Shaping a nanobody against a DUF3846 domain-containing protein

The nanobody covers a patch of β-strands bearing aromatic and aliphatic side chains, bordered by helices and acidic loops. This surface belongs to a DUF3846 domain-containing protein from unclassified Caudoviricetes. Every structure and outcome here is computed: each design is judged on its predicted interface, without any laboratory measurement.

Target sequence: MTAQAKLLVVQPDGTAEVSTMNTDLATLKGIVGGFLEGLYAGDETFLLFNEEGKLKSLEPNHAADLVAADLVARNLGMKIAPWDVLAGPVIFCSVDEEGETRDVPGIALYAAAQLGLNLIEK

Starting nanobody: QVQLVESGGGLVQAGGSLRLSCAASGRTDSIFYMGWFRQAPGKEREFVAAILLKKGITYYADSVKGRFTISRDNAKNTVYLQMNSLKPEDTAVYYCAASLSPRMSRSESGYDYWGQGTQVTVSS

Folding the sequences together gives this model.
Amino acid sequence: MTAQAKLLVVQPDGTAEVSTMNTDLATLKGIVGGFLEGLYAGDETFLLFNEEGKLKSLEPNHAADLVAADLVARNLGMKIAPWDVLAGPVIFCSVDEEGETRDVPGIALYAAAQLGLNLIEK
Amino acid sequence: QVQLVESGGGLVQAGGSLRLSCAASGRTDSIFYMGWFRQAPGKEREFVAAILLKKGITYYADSVKGRFTISRDNAKNTVYLQMNSLKPEDTAVYYCAASLSPRMSRSESGYDYWGQGTQVTVSS
């Protein structure tokens, strides 16, 4: 549980930060503010976010929604996102075969930048 | 439309093993996750395990980690639950479930289709 990964974290206010951090469950839960839920955005990209975000009235994350919608459209052919709006902080990453969080793929960083997010590396 | 048919349930001694199967038919190319829930008498249905069919990524409830293994055979549109080191508290009706969303969920509300259930009874 001491593994680290390069993650992109997008906040509801549009702040987008790329940094290497521990991927233990407690750390990831701390970032999203609760229990984790995942979304497969095709290829190697996954999103992690608060399972109860809308129930707890977390702020909508339109920036993350835009990036996720773009990725599922290009990677999975989904023209309409089959989820409701993402709420709260959103982590972009990849996931290995055992469900462990790994580095955010370059394609996700590229998509975020192309869609206008200002990626701040820490 | 997706139809799910479970099999493999039965009676087994504590410490024993069982393998459940769930065959999917219909629009199976639309399924992202398949998984297993279980319901013991007087309890709510609880998450056991799930697998992302396209990538093979697996998820488990803490209570079954290390004892249960979910796997897939995409050519047969079938998932399996290998249950080892069974305990009396594993006694339940086991339900296969499928989700058409790329969103992974441990809640039954996240699954769109369900099988009929298969009984697993673990005697002491």

Numbering runs sequentially along each chain, with no antibody scheme. The nanobody initially uses all three binding loops: Phe32 in CDR1, Leu52, Lys55 and Ile57 in CDR2, and Pro102, Arg103 and Met104 in CDR3. Each round makes substitutions in the working design, the best nanobody so far, and compares the result with it.

1. What does p.Arg103Gly do in CDR3? Predicted affinity falls. Arg103 forms a salt bridge with target Glu37 and rests against target Phe49. Glycine offers neither charge nor bulk, and it makes a loop more flexible. Any of these could explain the loss, though the variant cannot be placed reliably on the target. Arginine stays.

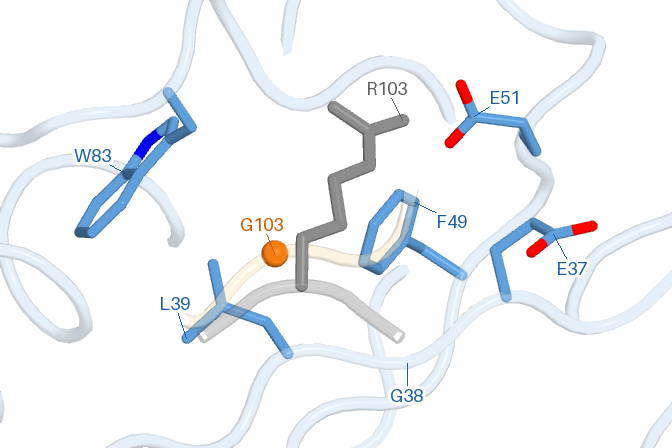
p.Arg103Gly near target Glu37 and Phe49, with the old side chain gray, the new one orange and target residues blue. Dashes in these pictures mark polar contacts in a single prediction; the text goes by what most predictions agree on, which may be fewer bonds.

2. How does p.Tyr59Arg fare in CDR2? It scores below the working design and is dropped. Tyr59 only grazes target Phe46, and the arginine variant has no dependable modelled arrangement. A flexible, charged side chain is probably a poorer neighbor for that nonpolar ring than another aromatic is.

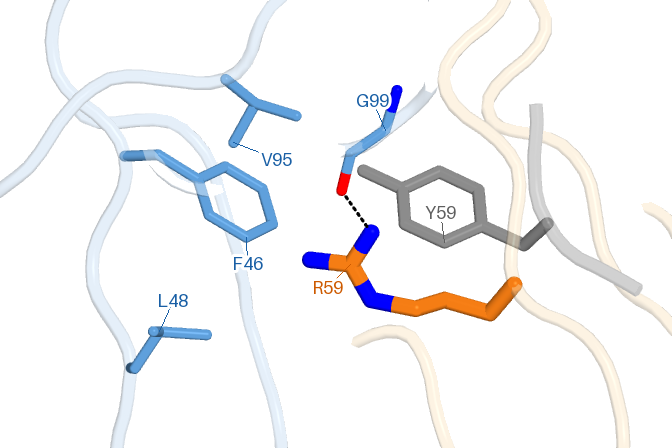
p.Tyr59Arg beside target Phe46, Leu48 and Val95.

3. What follows from p.Tyr33Arg + p.Leu52Ile + p.Arg103Lys + p.Met104Thr, spread across all three loops? Predicted affinity falls, so none is kept. Leu52 sits against target Tyr40 and Phe46, which Tyr33 brushes, while Arg103 pairs with target Glu37 and Met104 makes a backbone hydrogen bond with target Gly38. Isoleucine and lysine conserve chemistry but alter shape. With four substitutions and an uncertain complex, no single cause can be identified.

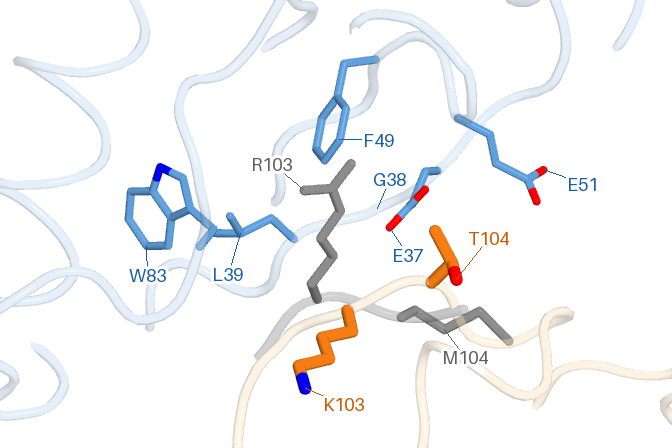
p.Arg103Lys + p.Met104Thr, overlaid on the earlier pose, with target Glu37, Gly38 and Phe49.

4. Which way does p.Ile57Arg in CDR2 move the prediction? The variant scores below the working design, which keeps isoleucine. Ile57 makes nonpolar contact with target Phe46 and Val95. Introducing a charge may disturb that fit in this sequence context, but the model leaves the arginine's position unresolved.

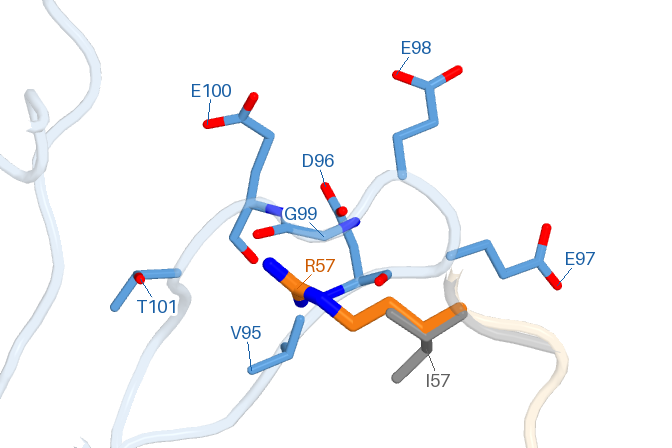
p.Ile57Arg, overlaid on the earlier pose, along target Val95 to Thr101.

5. What happens with p.Leu52Thr, also in CDR2? Predicted affinity falls and leucine remains. Leu52 lies against the rings of target Tyr40 and Phe46. Threonine is shorter and more polar, so it plausibly covers them less well, although no trustworthy structure of the variant confirms this.

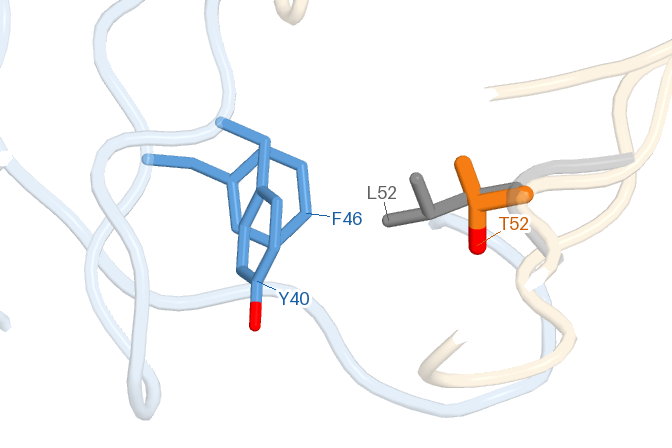
p.Leu52Thr, overlaid on the earlier pose, with target Tyr40 and Phe46.

6. And p.Lys55His, in the same loop? It scores below the working design and is set aside. Lys55 lies along target Tyr40 and forms a salt bridge with target Glu44. The variant's placement is unclear, but histidine, shorter and mostly uncharged at neutral pH, would be unlikely to preserve that pairing.

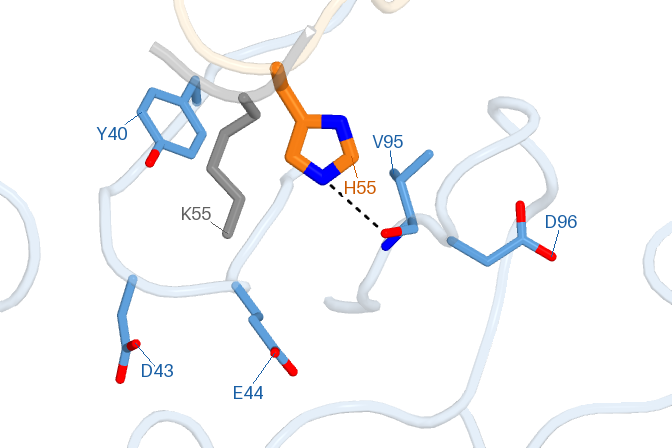
p.Lys55His near target Tyr40, Asp43 and Glu44.

7. How does CDR3 respond to p.Pro102Leu? Predicted affinity rises, and leucine enters the working design. Pro102 contacts target Tyr40, Met78 and Pro82. Leucine keeps the backbone hydrogen bond to target Tyr40 but reaches target Leu39, Val72 and Leu76. This hydrophobic fit seems to outweigh two possible costs: binder Phe32 leaves target Tyr40 and Leu76, and binder Arg103, now touching target Leu39, approaches the like charge of target Lys54.

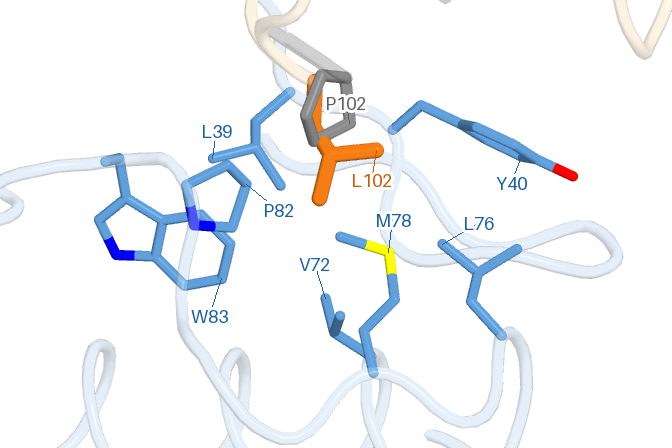
p.Pro102Leu among target Leu39, Tyr40, Val72, Leu76 and Met78.

8. What comes of p.Tyr33Leu + p.Ile57Phe + p.Thr58Glu + p.Ser101Arg, involving every binding loop? Predicted affinity falls sharply, and the set is discarded. Ile57 contacts target Phe46, Val95 and Glu97, whereas the other three touch the target lightly or inconsistently. Glutamate at binder position 58 might repel nearby target Glu97, but the substitutions are not separated and the variant has no reliable fit to inspect.

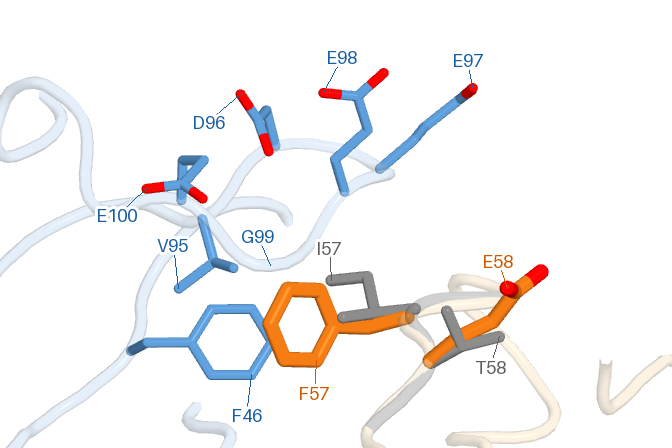
p.Ile57Phe + p.Thr58Glu, overlaid on the earlier pose, near target Phe46, Val95 and Glu97.

9. What is the effect of p.Met104Phe in CDR3? It scores below the working design, so methionine stays. Both residues make the same backbone hydrogen bond with target Gly38, and the contacts do not explain the difference.

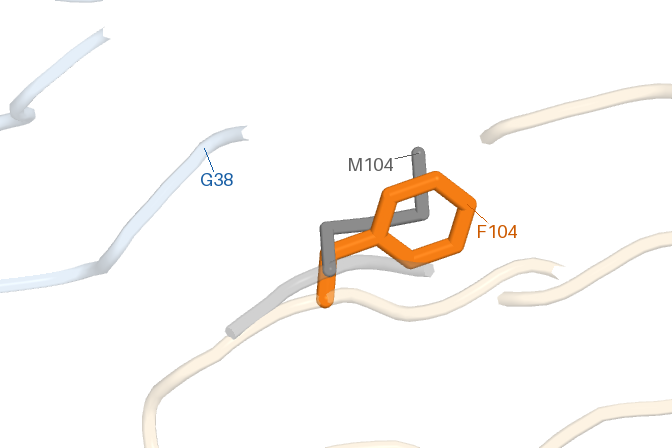
p.Met104Phe beside target Gly38.

10. Where does p.Phe32Ser + p.Arg103Ile, in CDR1 and CDR3, land? It scores far below the working design and is not adopted. Phe32 touches target Met78, while Arg103 pairs with target Glu37, contacts target Leu39 and Phe49, and hydrogen-bonds to the backbone of target Val85. The new complex is poorly defined, but serine likely sacrifices packing, and isoleucine's side chain cannot make those polar bonds.

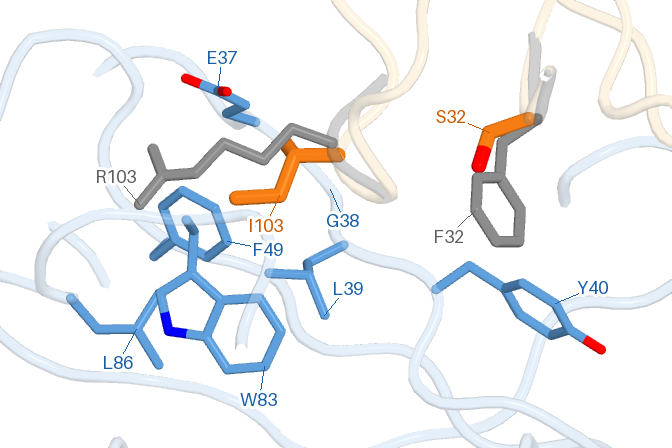
p.Phe32Ser + p.Arg103Ile, overlaid on the earlier pose, with target Glu37, Tyr40 and Phe49.

11. What about p.Phe32Ile + p.Lys55Ser, in CDR1 and CDR2? Predicted affinity falls steeply, leaving the working design unchanged. The pair removes the ring beside target Met78 and the charge that meets target Glu44. Either loss could matter, and the model settles on no clear alternative arrangement.

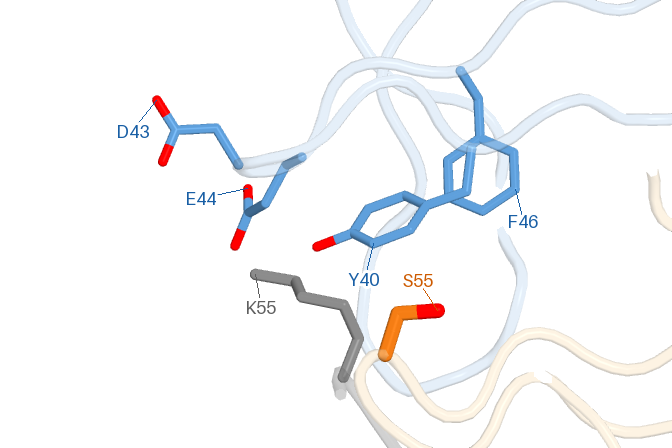
p.Lys55Ser near target Tyr40, Asp43, Glu44 and Phe46.

12. How does p.Ile57Arg + p.Tyr59Phe perform in CDR2? It scores above the working design and replaces it. The nanobody shifts, with Arg57 lying against target Phe46, Leu48 and Val95 and hydrogen-bonding to target Thr101. Phe59 contacts target Leu36, Glu37, Phe46 and Leu48, where tyrosine only skimmed Phe46. Binder Asp62 gains a salt bridge to target Lys29, while binder Lys55 loses its bridge to target Glu44. Arginine alone lost in round 4, so context appears to matter: removing the tyrosine hydroxyl may allow closer packing, though binder position 102 also differs.

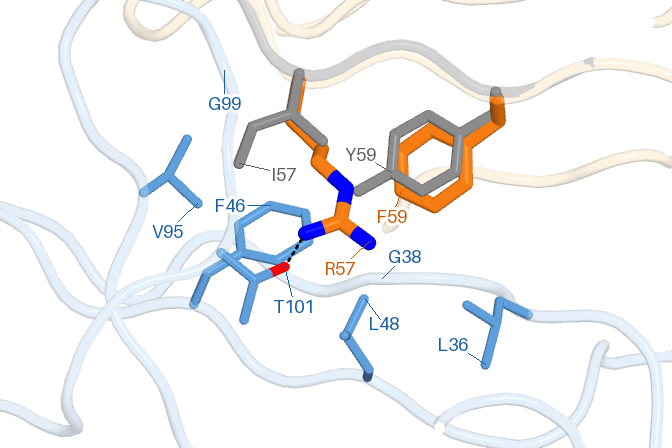
p.Ile57Arg + p.Tyr59Phe, with the old binder overlaid on the new pose, near target Leu36, Phe46, Leu48 and Val95.

13. What does p.Arg106Tyr bring to CDR3? Predicted affinity falls, and arginine is retained. Both residues touch target Glu51 and hydrogen-bond to the backbone of target Leu36. Tyrosine, however, loses the salt bridge to Glu51 and a hydrogen bond with target Glu37. These losses, along with some packing elsewhere, may account for the result.

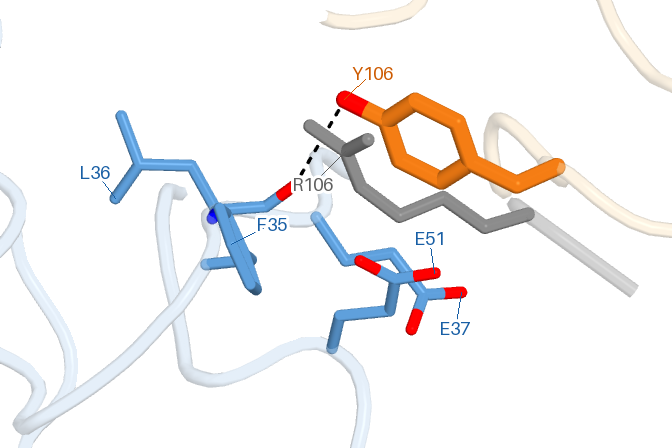
p.Arg106Tyr with target Leu36, Glu37 and Glu51.

14. How does p.Phe59Val in CDR2 compare? It scores far below the working design, so phenylalanine stays. The ring spans target Leu36, Glu37, Phe46 and Leu48. Valine is also hydrophobic but probably too short to cover that patch, and its complex cannot be modelled with confidence.

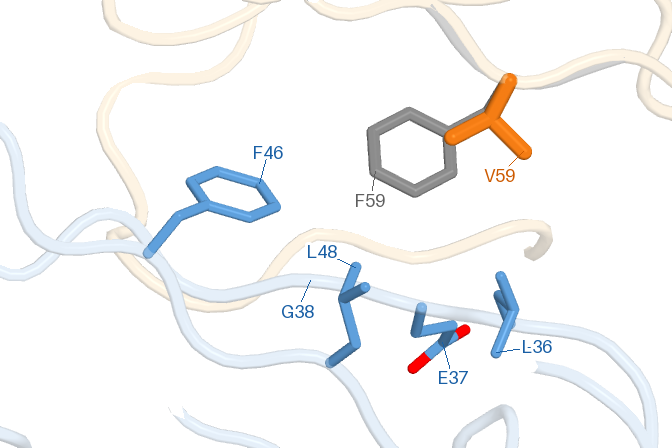
p.Phe59Val, overlaid on the earlier pose, with target Leu36, Phe46 and Leu48.

15. What results from p.Phe32Ser + p.Arg103Asp, in CDR1 and CDR3? Predicted affinity falls a long way, and neither is kept. Phe32 now contacts target Tyr40 and Met78, and Arg103 forms salt bridges with target Glu37 and Asp84. Aspartate would likely repel both acids, but the variant's geometry is uncertain and the missing ring may contribute too.

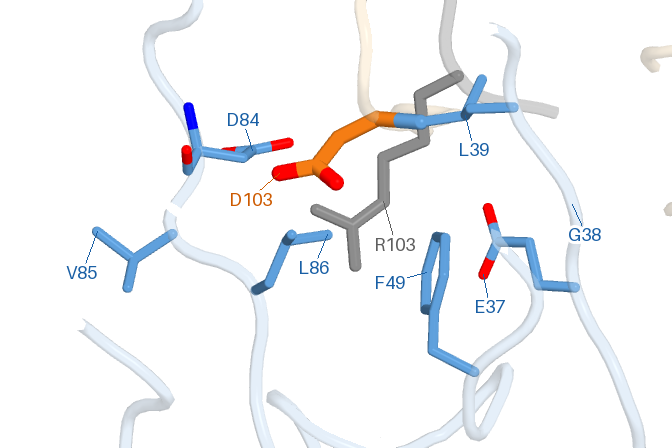
p.Arg103Asp near target Glu37, Phe49 and Asp84.

16. What happens when p.Tyr33Phe + p.Thr58Pro + p.Met104Phe + p.Arg106Tyr alters all three loops? Predicted affinity rises, and all four are carried forward. The nanobody repositions, and Pro58 meets target Glu97, Glu98 and Gly99, where threonine had no lasting contact. Phe33 remains marginal, Phe104 keeps the backbone bond to target Gly38, and Tyr106 trades arginine's polar bonds for packing against target Leu36. Binder Lys55 and Arg57 both gain salt bridges to target Glu44. Each CDR3 substitution lost when tried alone, so the new CDR2 contacts are a plausible source of the gain, though nothing isolates them.

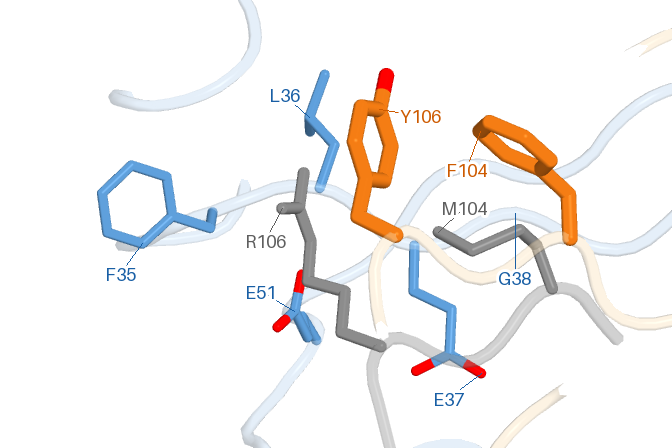
p.Met104Phe + p.Arg106Tyr beside target Leu36, Glu37, Gly38 and Glu51.

17. How does p.Phe33Leu fare in CDR1? It scores far below the working design and is rejected. Phe33 only brushes target Tyr40 and Phe46, and the leucine variant has no well-defined placement, so contacts do not explain such a large loss. The ring might support the nanobody's own loops.

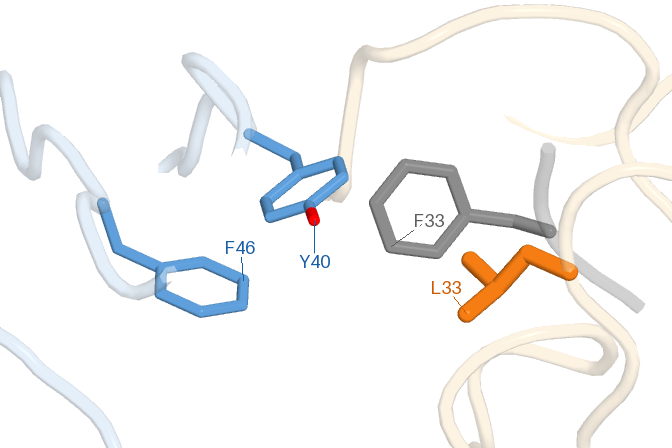
p.Phe33Leu near target Tyr40 and Phe46.

18. What does p.Leu102Pro + p.Phe104Met, restoring two starting CDR3 residues, do? Predicted affinity rises, and both are kept. Pro102 gives up leucine's contacts with target Val72 and Leu76 and lies against target Leu39, Tyr40 and Met78, while Met104 makes the same contacts as phenylalanine. Binder Phe32 regains target Tyr40 and Leu76, although binder Arg103 loses its bond to target Val85. Proline may leave more room for Phe32, but the two substitutions are not separated. Set beside round 7, this suggests that a position's preference can change with its surroundings.

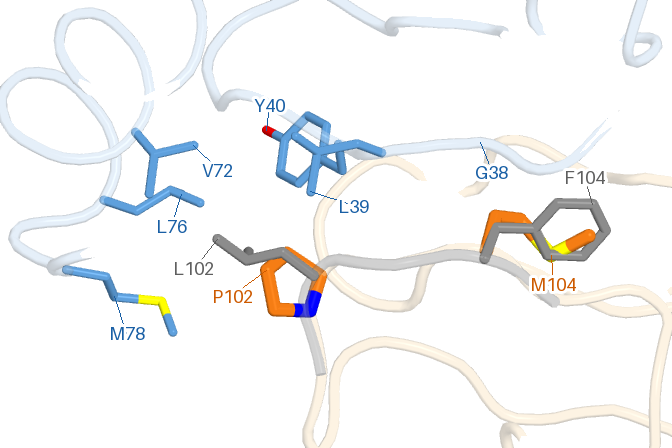
p.Leu102Pro + p.Phe104Met with target Gly38, Leu39, Tyr40, Leu76 and Met78.

The design from round 18 is the best overall and scores far above the start. It carries p.Tyr33Phe + p.Ile57Arg + p.Thr58Pro + p.Tyr59Phe + p.Arg106Tyr, and its interface is predicted with confidence.

Final nanobody: QVQLVESGGGLVQAGGSLRLSCAASGRTDSIFFMGWFRQAPGKEREFVAAILLKKGRPFYADSVKGRFTISRDNAKNTVYLQMNSLKPEDTAVYYCAASLSPRMSYSESGYDYWGQGTQVTVSS

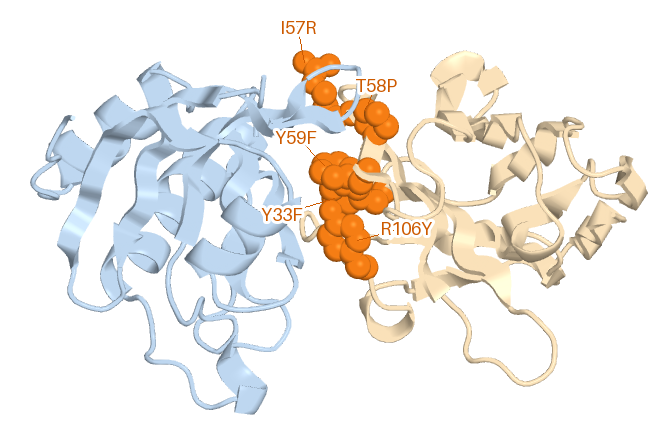
The whole final complex, with the target pale blue, the binder pale orange and side chains that differ from the start as orange spheres.

The predictions favor a binder that covers the target's nonpolar center with well-fitted hydrophobic side chains. Binder Phe32 and Pro102 meet target Tyr40 and Met78, while binder Leu52 and Phe59 meet target Phe46. Backbone hydrogen bonds from binder positions 102 and 104 fasten CDR3 to the target strand at Tyr40 and Gly38. An aromatic ring is also preferred at binder position 33, despite its slight contact.

Around that center, they favor long, positive side chains facing the target's acids. Binder Arg103 pairs with target Glu37 and Asp84, binder Lys55 and Arg57 with target Glu44, and the binder's framework Lys65 with target Glu100. Binder Pro58 and Tyr106 add packing at the edges.

The predictions argue against replacing binder Arg103, removing the charge at 55, or putting small or polar residues at 52 and 59. Losing Phe32 also looks costly, though it is only tried in combinations. Choices at binder positions 57, 102, 104 and 106 are best judged together with the rest of the interface.